Scientist: The target is a SirA family protein from Desulfurococcus: MVIVVLQLDLTKAGGCSDNPLSRLISIIKEKENDEVEVTTTPEIIPQGLAQLLGNRYGYKVSVKTVENNRIIYVFKKS

The starting design is an 82-residue minibinder: NNSKEEIYRFIADLFEEGEYSFEDGEKAMEIIFEFLEKIAPEEDVRVLKNDFKEAVKKKDEKALKAVFIVILYIILDYLENQ

Where do they meet?

Colleague: Binder helices 3 and 4 cover a mostly helical target surface, with hydrophobic L21, I25, L49, L52 and L53 bordered by polar residues, including K29 and R56. The structures are computed, and every effect on binding is a judgment from a predicted interface, not a measurement.

Scientist: What does L48F/Y73V do?

Colleague: It is predicted to impair binding severely, leaving no reliable pose. Originally, L48 in helix 3 touches target L52, while Y73 in helix 4 lies against target S22 and I25 and hydrogen-bonds to S26. Valine lacks that reach and hydroxyl, but either substitution could be responsible.

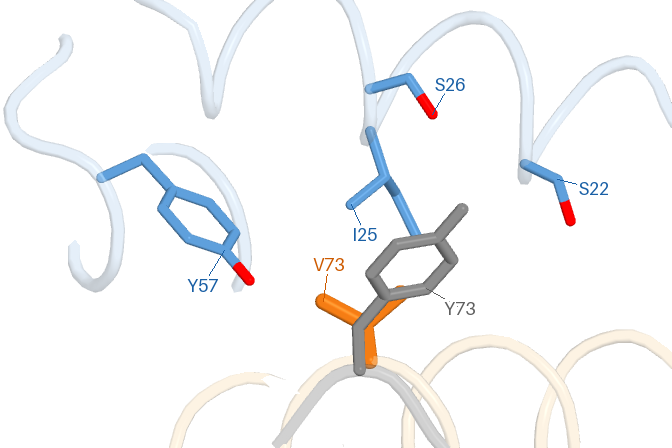
Y73V, laid onto the earlier pose near target S22, I25, S26 and Y57, with the old side chain gray, the new one orange and target residues blue. Throughout, dashed lines are the polar contacts of just the one model drawn; only those that persist from model to model count as bonds in the text.

Scientist: And D77H, in helix 4?

Colleague: Predicted binding is greatly reduced, and the placement becomes uncertain. D77 forms salt bridges with target K29 and R56 and a hydrogen bond with Y57. Histidine removes the negative charge that probably anchors this patch.

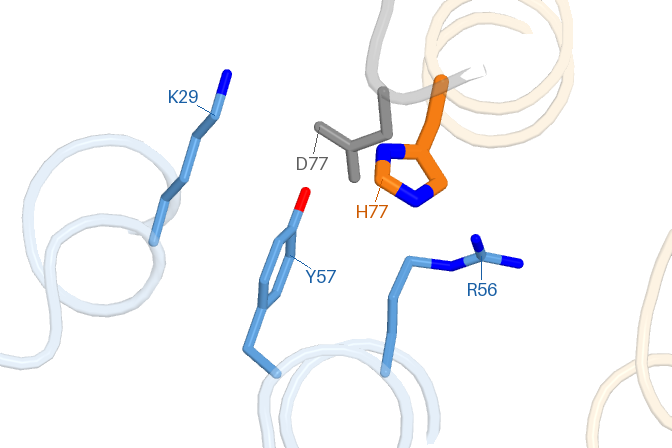
D77H with target K29, R56 and Y57.

Scientist: What about D44E, in helix 3?

Colleague: The modelled interaction gets stronger, making this the running best. Glutamate keeps the contact with target L52 and adds a salt bridge to R56, plausibly thanks to its extra methylene. Binder D51 also gains contact with target L49.

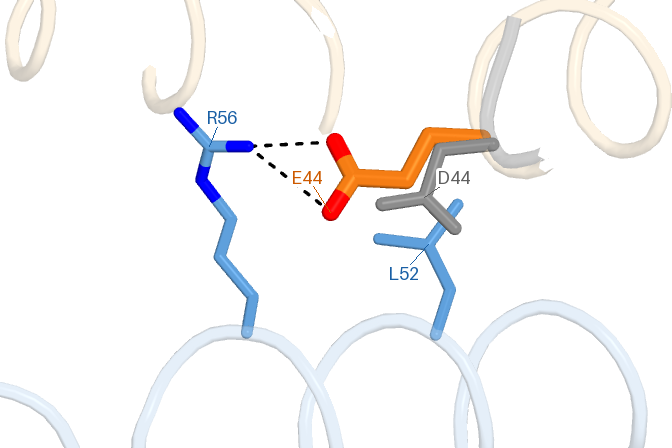
D44E with target L52 and R56.

Scientist: How does E44D/V67A/I69N fare?

Colleague: Predicted binding falls sharply, with no dependable pose. The reversal shortens the side chain that reached target R56. In helix 4, V67 only grazed target L49, while I69 rested against N19 and L21. The starting design docked with D44, so the helix 4 changes probably contribute.

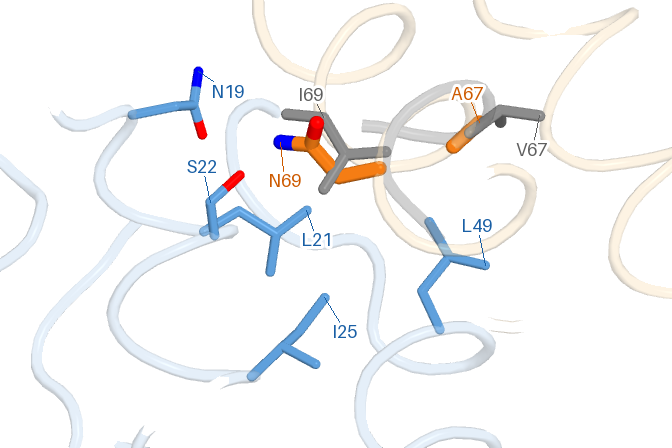
I69N and V67A, laid onto the earlier pose near target N19, L21, S22, I25 and L49.

Scientist: And D51W/D77F?

Colleague: The modelled interaction gets much weaker, and no convincing arrangement emerges. Tryptophan adds bulk in helix 3 beside target L49, and phenylalanine cannot form the salt bridges to K29 and R56. That echoes D77H, though D51W may add harm.

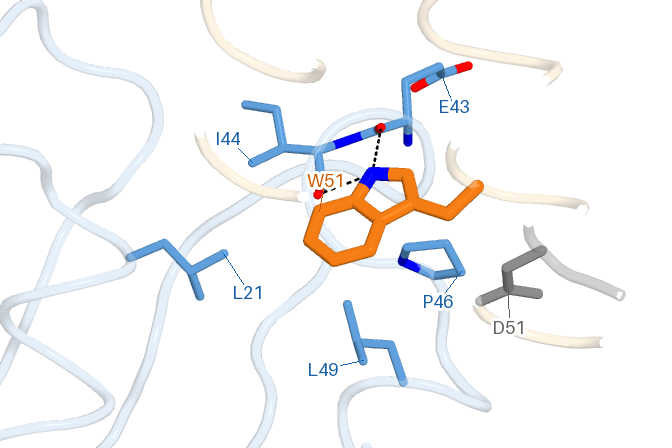
D51W with target L21, E43, I44, P46 and L49.

Scientist: What happens with V47T/I69T/Y73H?

Colleague: Predicted binding is essentially unchanged, so none is kept. T47, in helix 3, retains target L52 but loses G48. T69 hydrogen-bonds to target N19 and touches L21 and S22. H73 stays against target I25, with its hydrogen bond going to S22 instead of S26. Gains and losses may cancel.

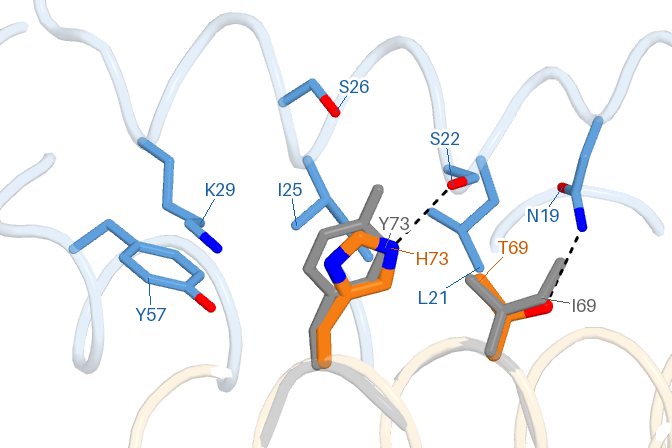
I69T and Y73H with target N19, L21, S22, I25, S26, K29 and Y57.

Scientist: What about E44K/Y73V/E80T?

Colleague: This mutant is predicted to impair binding greatly and has no trustworthy pose. Lysine brings positive charge where E44 paired with target R56, valine removes the aromatic ring, and threonine gives up the charge that linked E80, in helix 4, to target K29. Any of these could matter.

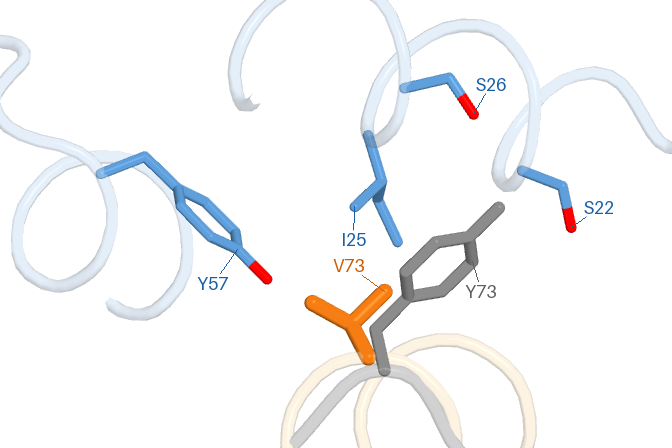
Y73V, laid onto the earlier pose near target S22, I25, S26 and Y57.

Scientist: And E43K, in the binder's helix 3?

Colleague: Predicted binding stays about level, and the running best stands. Either residue only brushes target N55, so charge seems to matter little at this peripheral position.

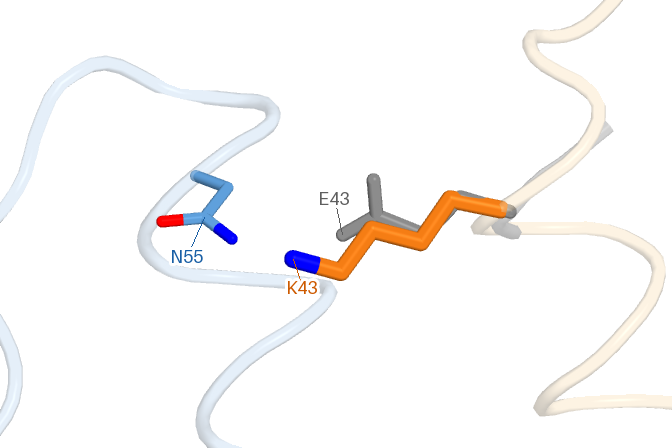
E43K with target N55.

Scientist: How about V70Y/E80W?

Colleague: Predicted binding is drastically reduced, with no settled pose. V70, in helix 4, nestles among target L49, L52 and L53, where tyrosine may be too large. Tryptophan also forfeits the salt bridge to K29, so the causes can't be separated.

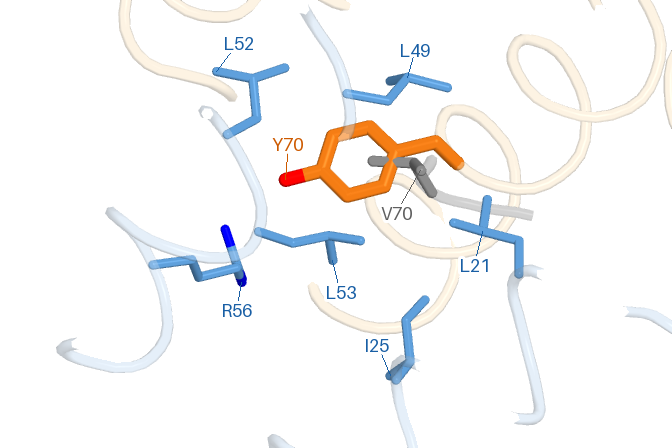
V70Y with target L21, I25, L49, L52, L53 and R56.

Scientist: What does V47T/D60S/I69T give?

Colleague: It is predicted to improve binding and becomes the running best. T47 keeps target G48 and L52, and loop position 60 still barely reaches target E43. T69 hydrogen-bonds to target N19 and touches L21 and S22, a mixed surface that suits threonine's hydroxyl and methyl. Both threonines appeared in the neutral mutant with Y73H, so retaining tyrosine or removing the charge at 60 may make the difference.

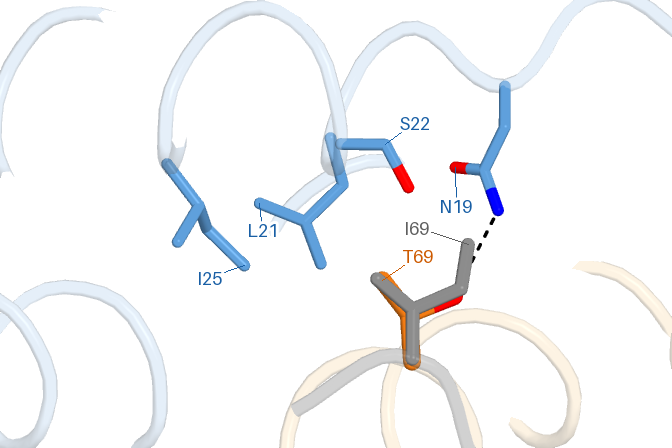
I69T with target N19, L21, S22 and I25.

Scientist: And D51N/A63E?

Colleague: Predicted binding is improved, and both carry into the running best. N51 keeps the contact with target L49, where a neutral amide may be easier to bury than a carboxylate. E63, in helix 4, meets target E43 more fully than alanine did, but brings like charges together. The contacts don't clearly explain the gain.

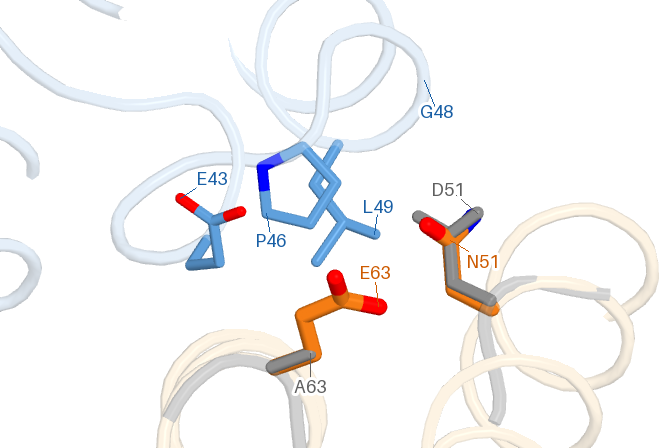
D51N and A63E with target E43, P46, G48 and L49.

Scientist: What about E44M?

Colleague: The modelled interaction gets weaker. The binder adopts a different pose, with methionine against target G48 and L49 instead of L52 and R56. The lost salt bridge may have helped set the orientation.

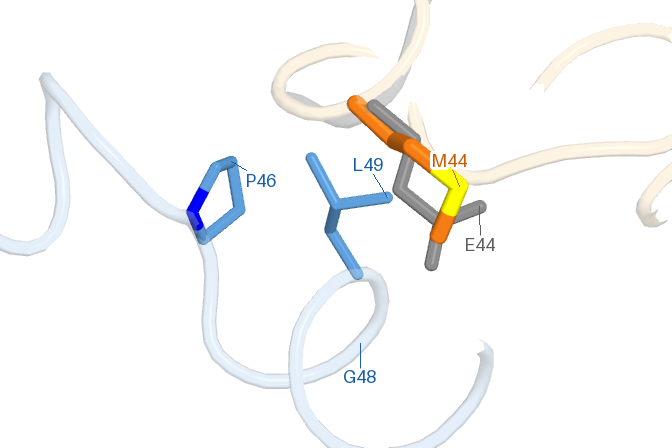
E44M with target P46, G48 and L49, the old binder laid onto the new pose.

Scientist: And Y73W?

Colleague: There is no real change in predicted binding, so tyrosine stays. Tryptophan touches target I25, S26 and K29 and hydrogen-bonds to S22 instead of S26. As with histidine, another ring able to hydrogen-bond appears acceptable.

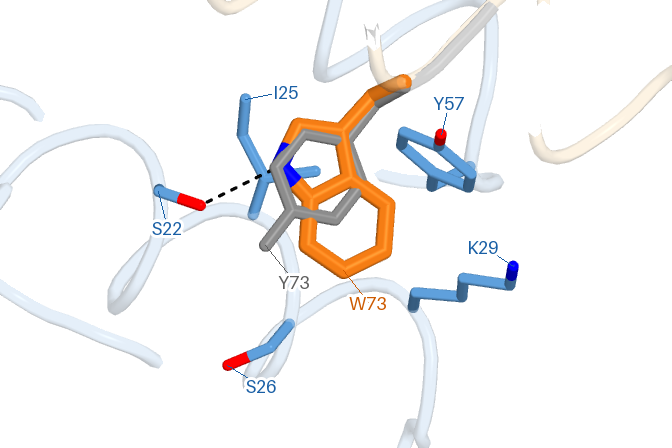
Y73W with target S22, I25, S26, K29 and Y57.

Scientist: How does F15H/L48Y turn out?

Colleague: Predicted binding drops steeply. In helix 1, F15 had no consistent target contact, whereas H15 hydrogen-bonds to N19. Y48 still meets target L52. Yet binder T47 loses target G48, V70 loses L52, and Y73 loses its bond to S26. A bulkier residue 48 or altered binder core could be disturbing the fit.

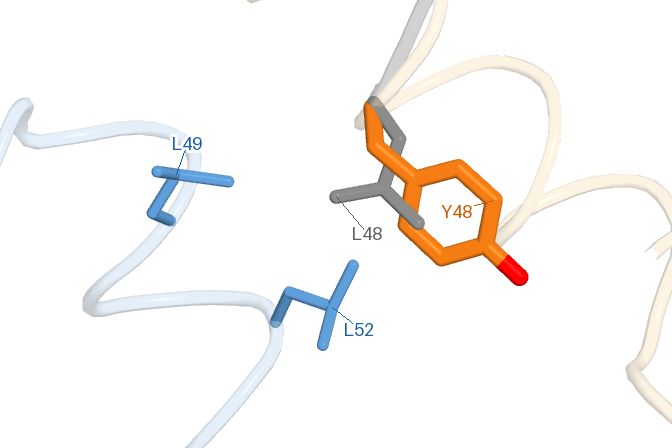
L48Y with target L49 and L52.

Scientist: What about E44R/E80L?

Colleague: The modelled interaction becomes far weaker, and the docking is unresolved. Both acids, which paired with target R56 and K29, are gone, and arginine may repel R56.

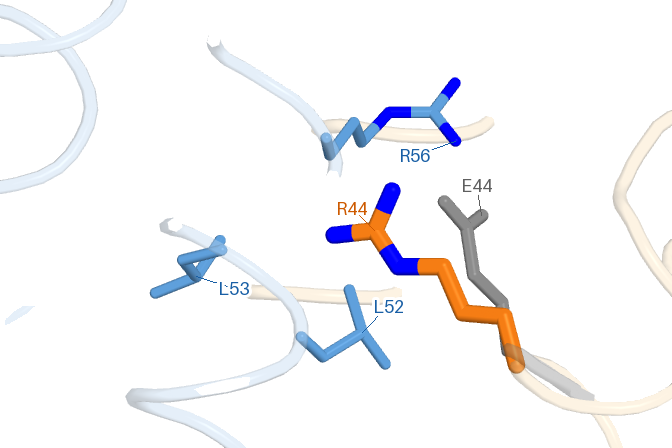
E44R, laid onto the earlier pose near target L52, L53 and R56.

Scientist: And L48F/E63F?

Colleague: The pair is predicted to impair binding badly. F48 touches target L49 as well as L52, and F63 trades target E43 for P46. Meanwhile binder T69 loses target S22, V70 loses L52, and Y73 loses its bond to S26. Every mutant with an aromatic at 48 fares poorly, suggesting crowding, though none isolates it.

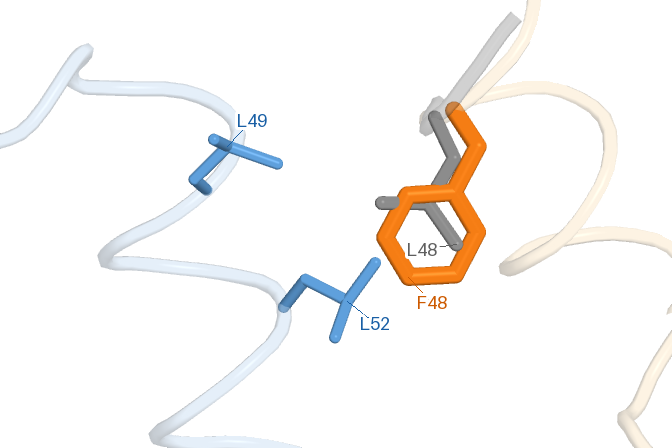
L48F with target L49 and L52.

Scientist: What does A66V/Y73Q do?

Colleague: Predicted binding is reduced. In helix 4, A66 lightly skirted target L21, E43, I44, P46 and L49, while valine presses against L21 and I44. Q73 keeps target I25 but loses S22 and the S26 bond. Binder T69 also loses target S22, and V70 loses L49 and L53. Valine may prop the helix away, or the missing ring may loosen it.

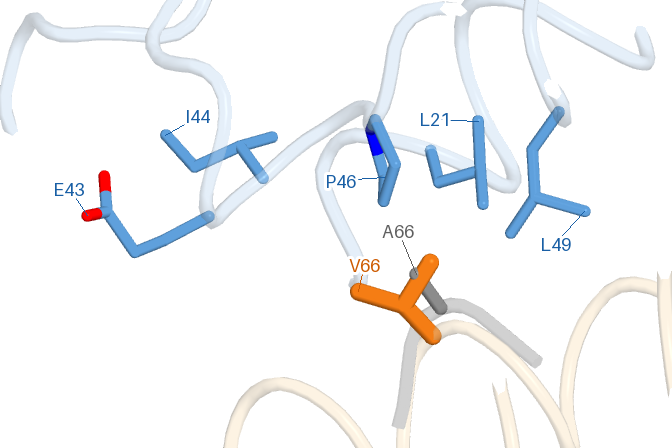
A66V with target L21, E43, I44, P46 and L49.

Scientist: Which design is best overall?

Colleague: The one carrying D44E/V47T/D51N/D60S/A63E/I69T, with a confidently modelled interface and predicted binding far better than the start: NNSKEEIYRFIADLFEEGEYSFEDGEKAMEIIFEFLEKIAPEEEVRTLKNNFKEAVKKKSEKELKAVFTVILYIILDYLENQ

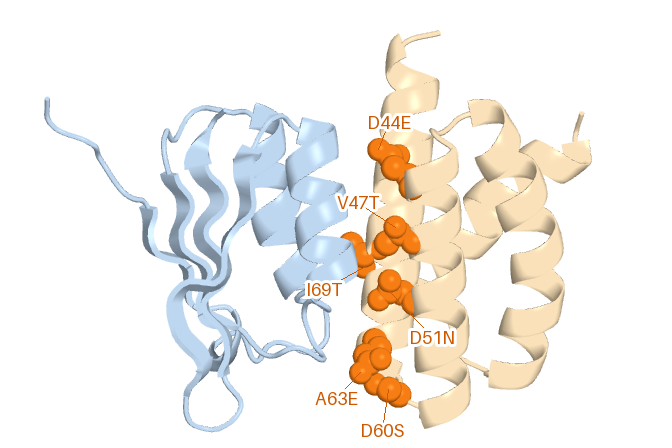
The final complex, with the target pale blue, the binder pale orange and side chains that differ from the start as orange spheres.

Scientist: So what does this target want from a binder?

Colleague: The predictions favor acids facing target K29 and R56: aspartate at binder position 77 and glutamate at 44, the clearest cases, and probably glutamate at 80. They favor modest aliphatic side chains, binder L48 and V70, against the target's leucines, with I74 beside target R56. Position 73 suits a hydrogen-bonding ring over target S22, I25 and S26. Threonines at 47 and 69, S60, N51 and E63 belong to the best design, though their individual contributions are unresolved.

The predictions argue against removing those acids or making 44 positive. More tentatively, since these changes came with others, they disfavor aromatics at 48, 51, 63 or 70, valine at 66, and losing the ring at 73.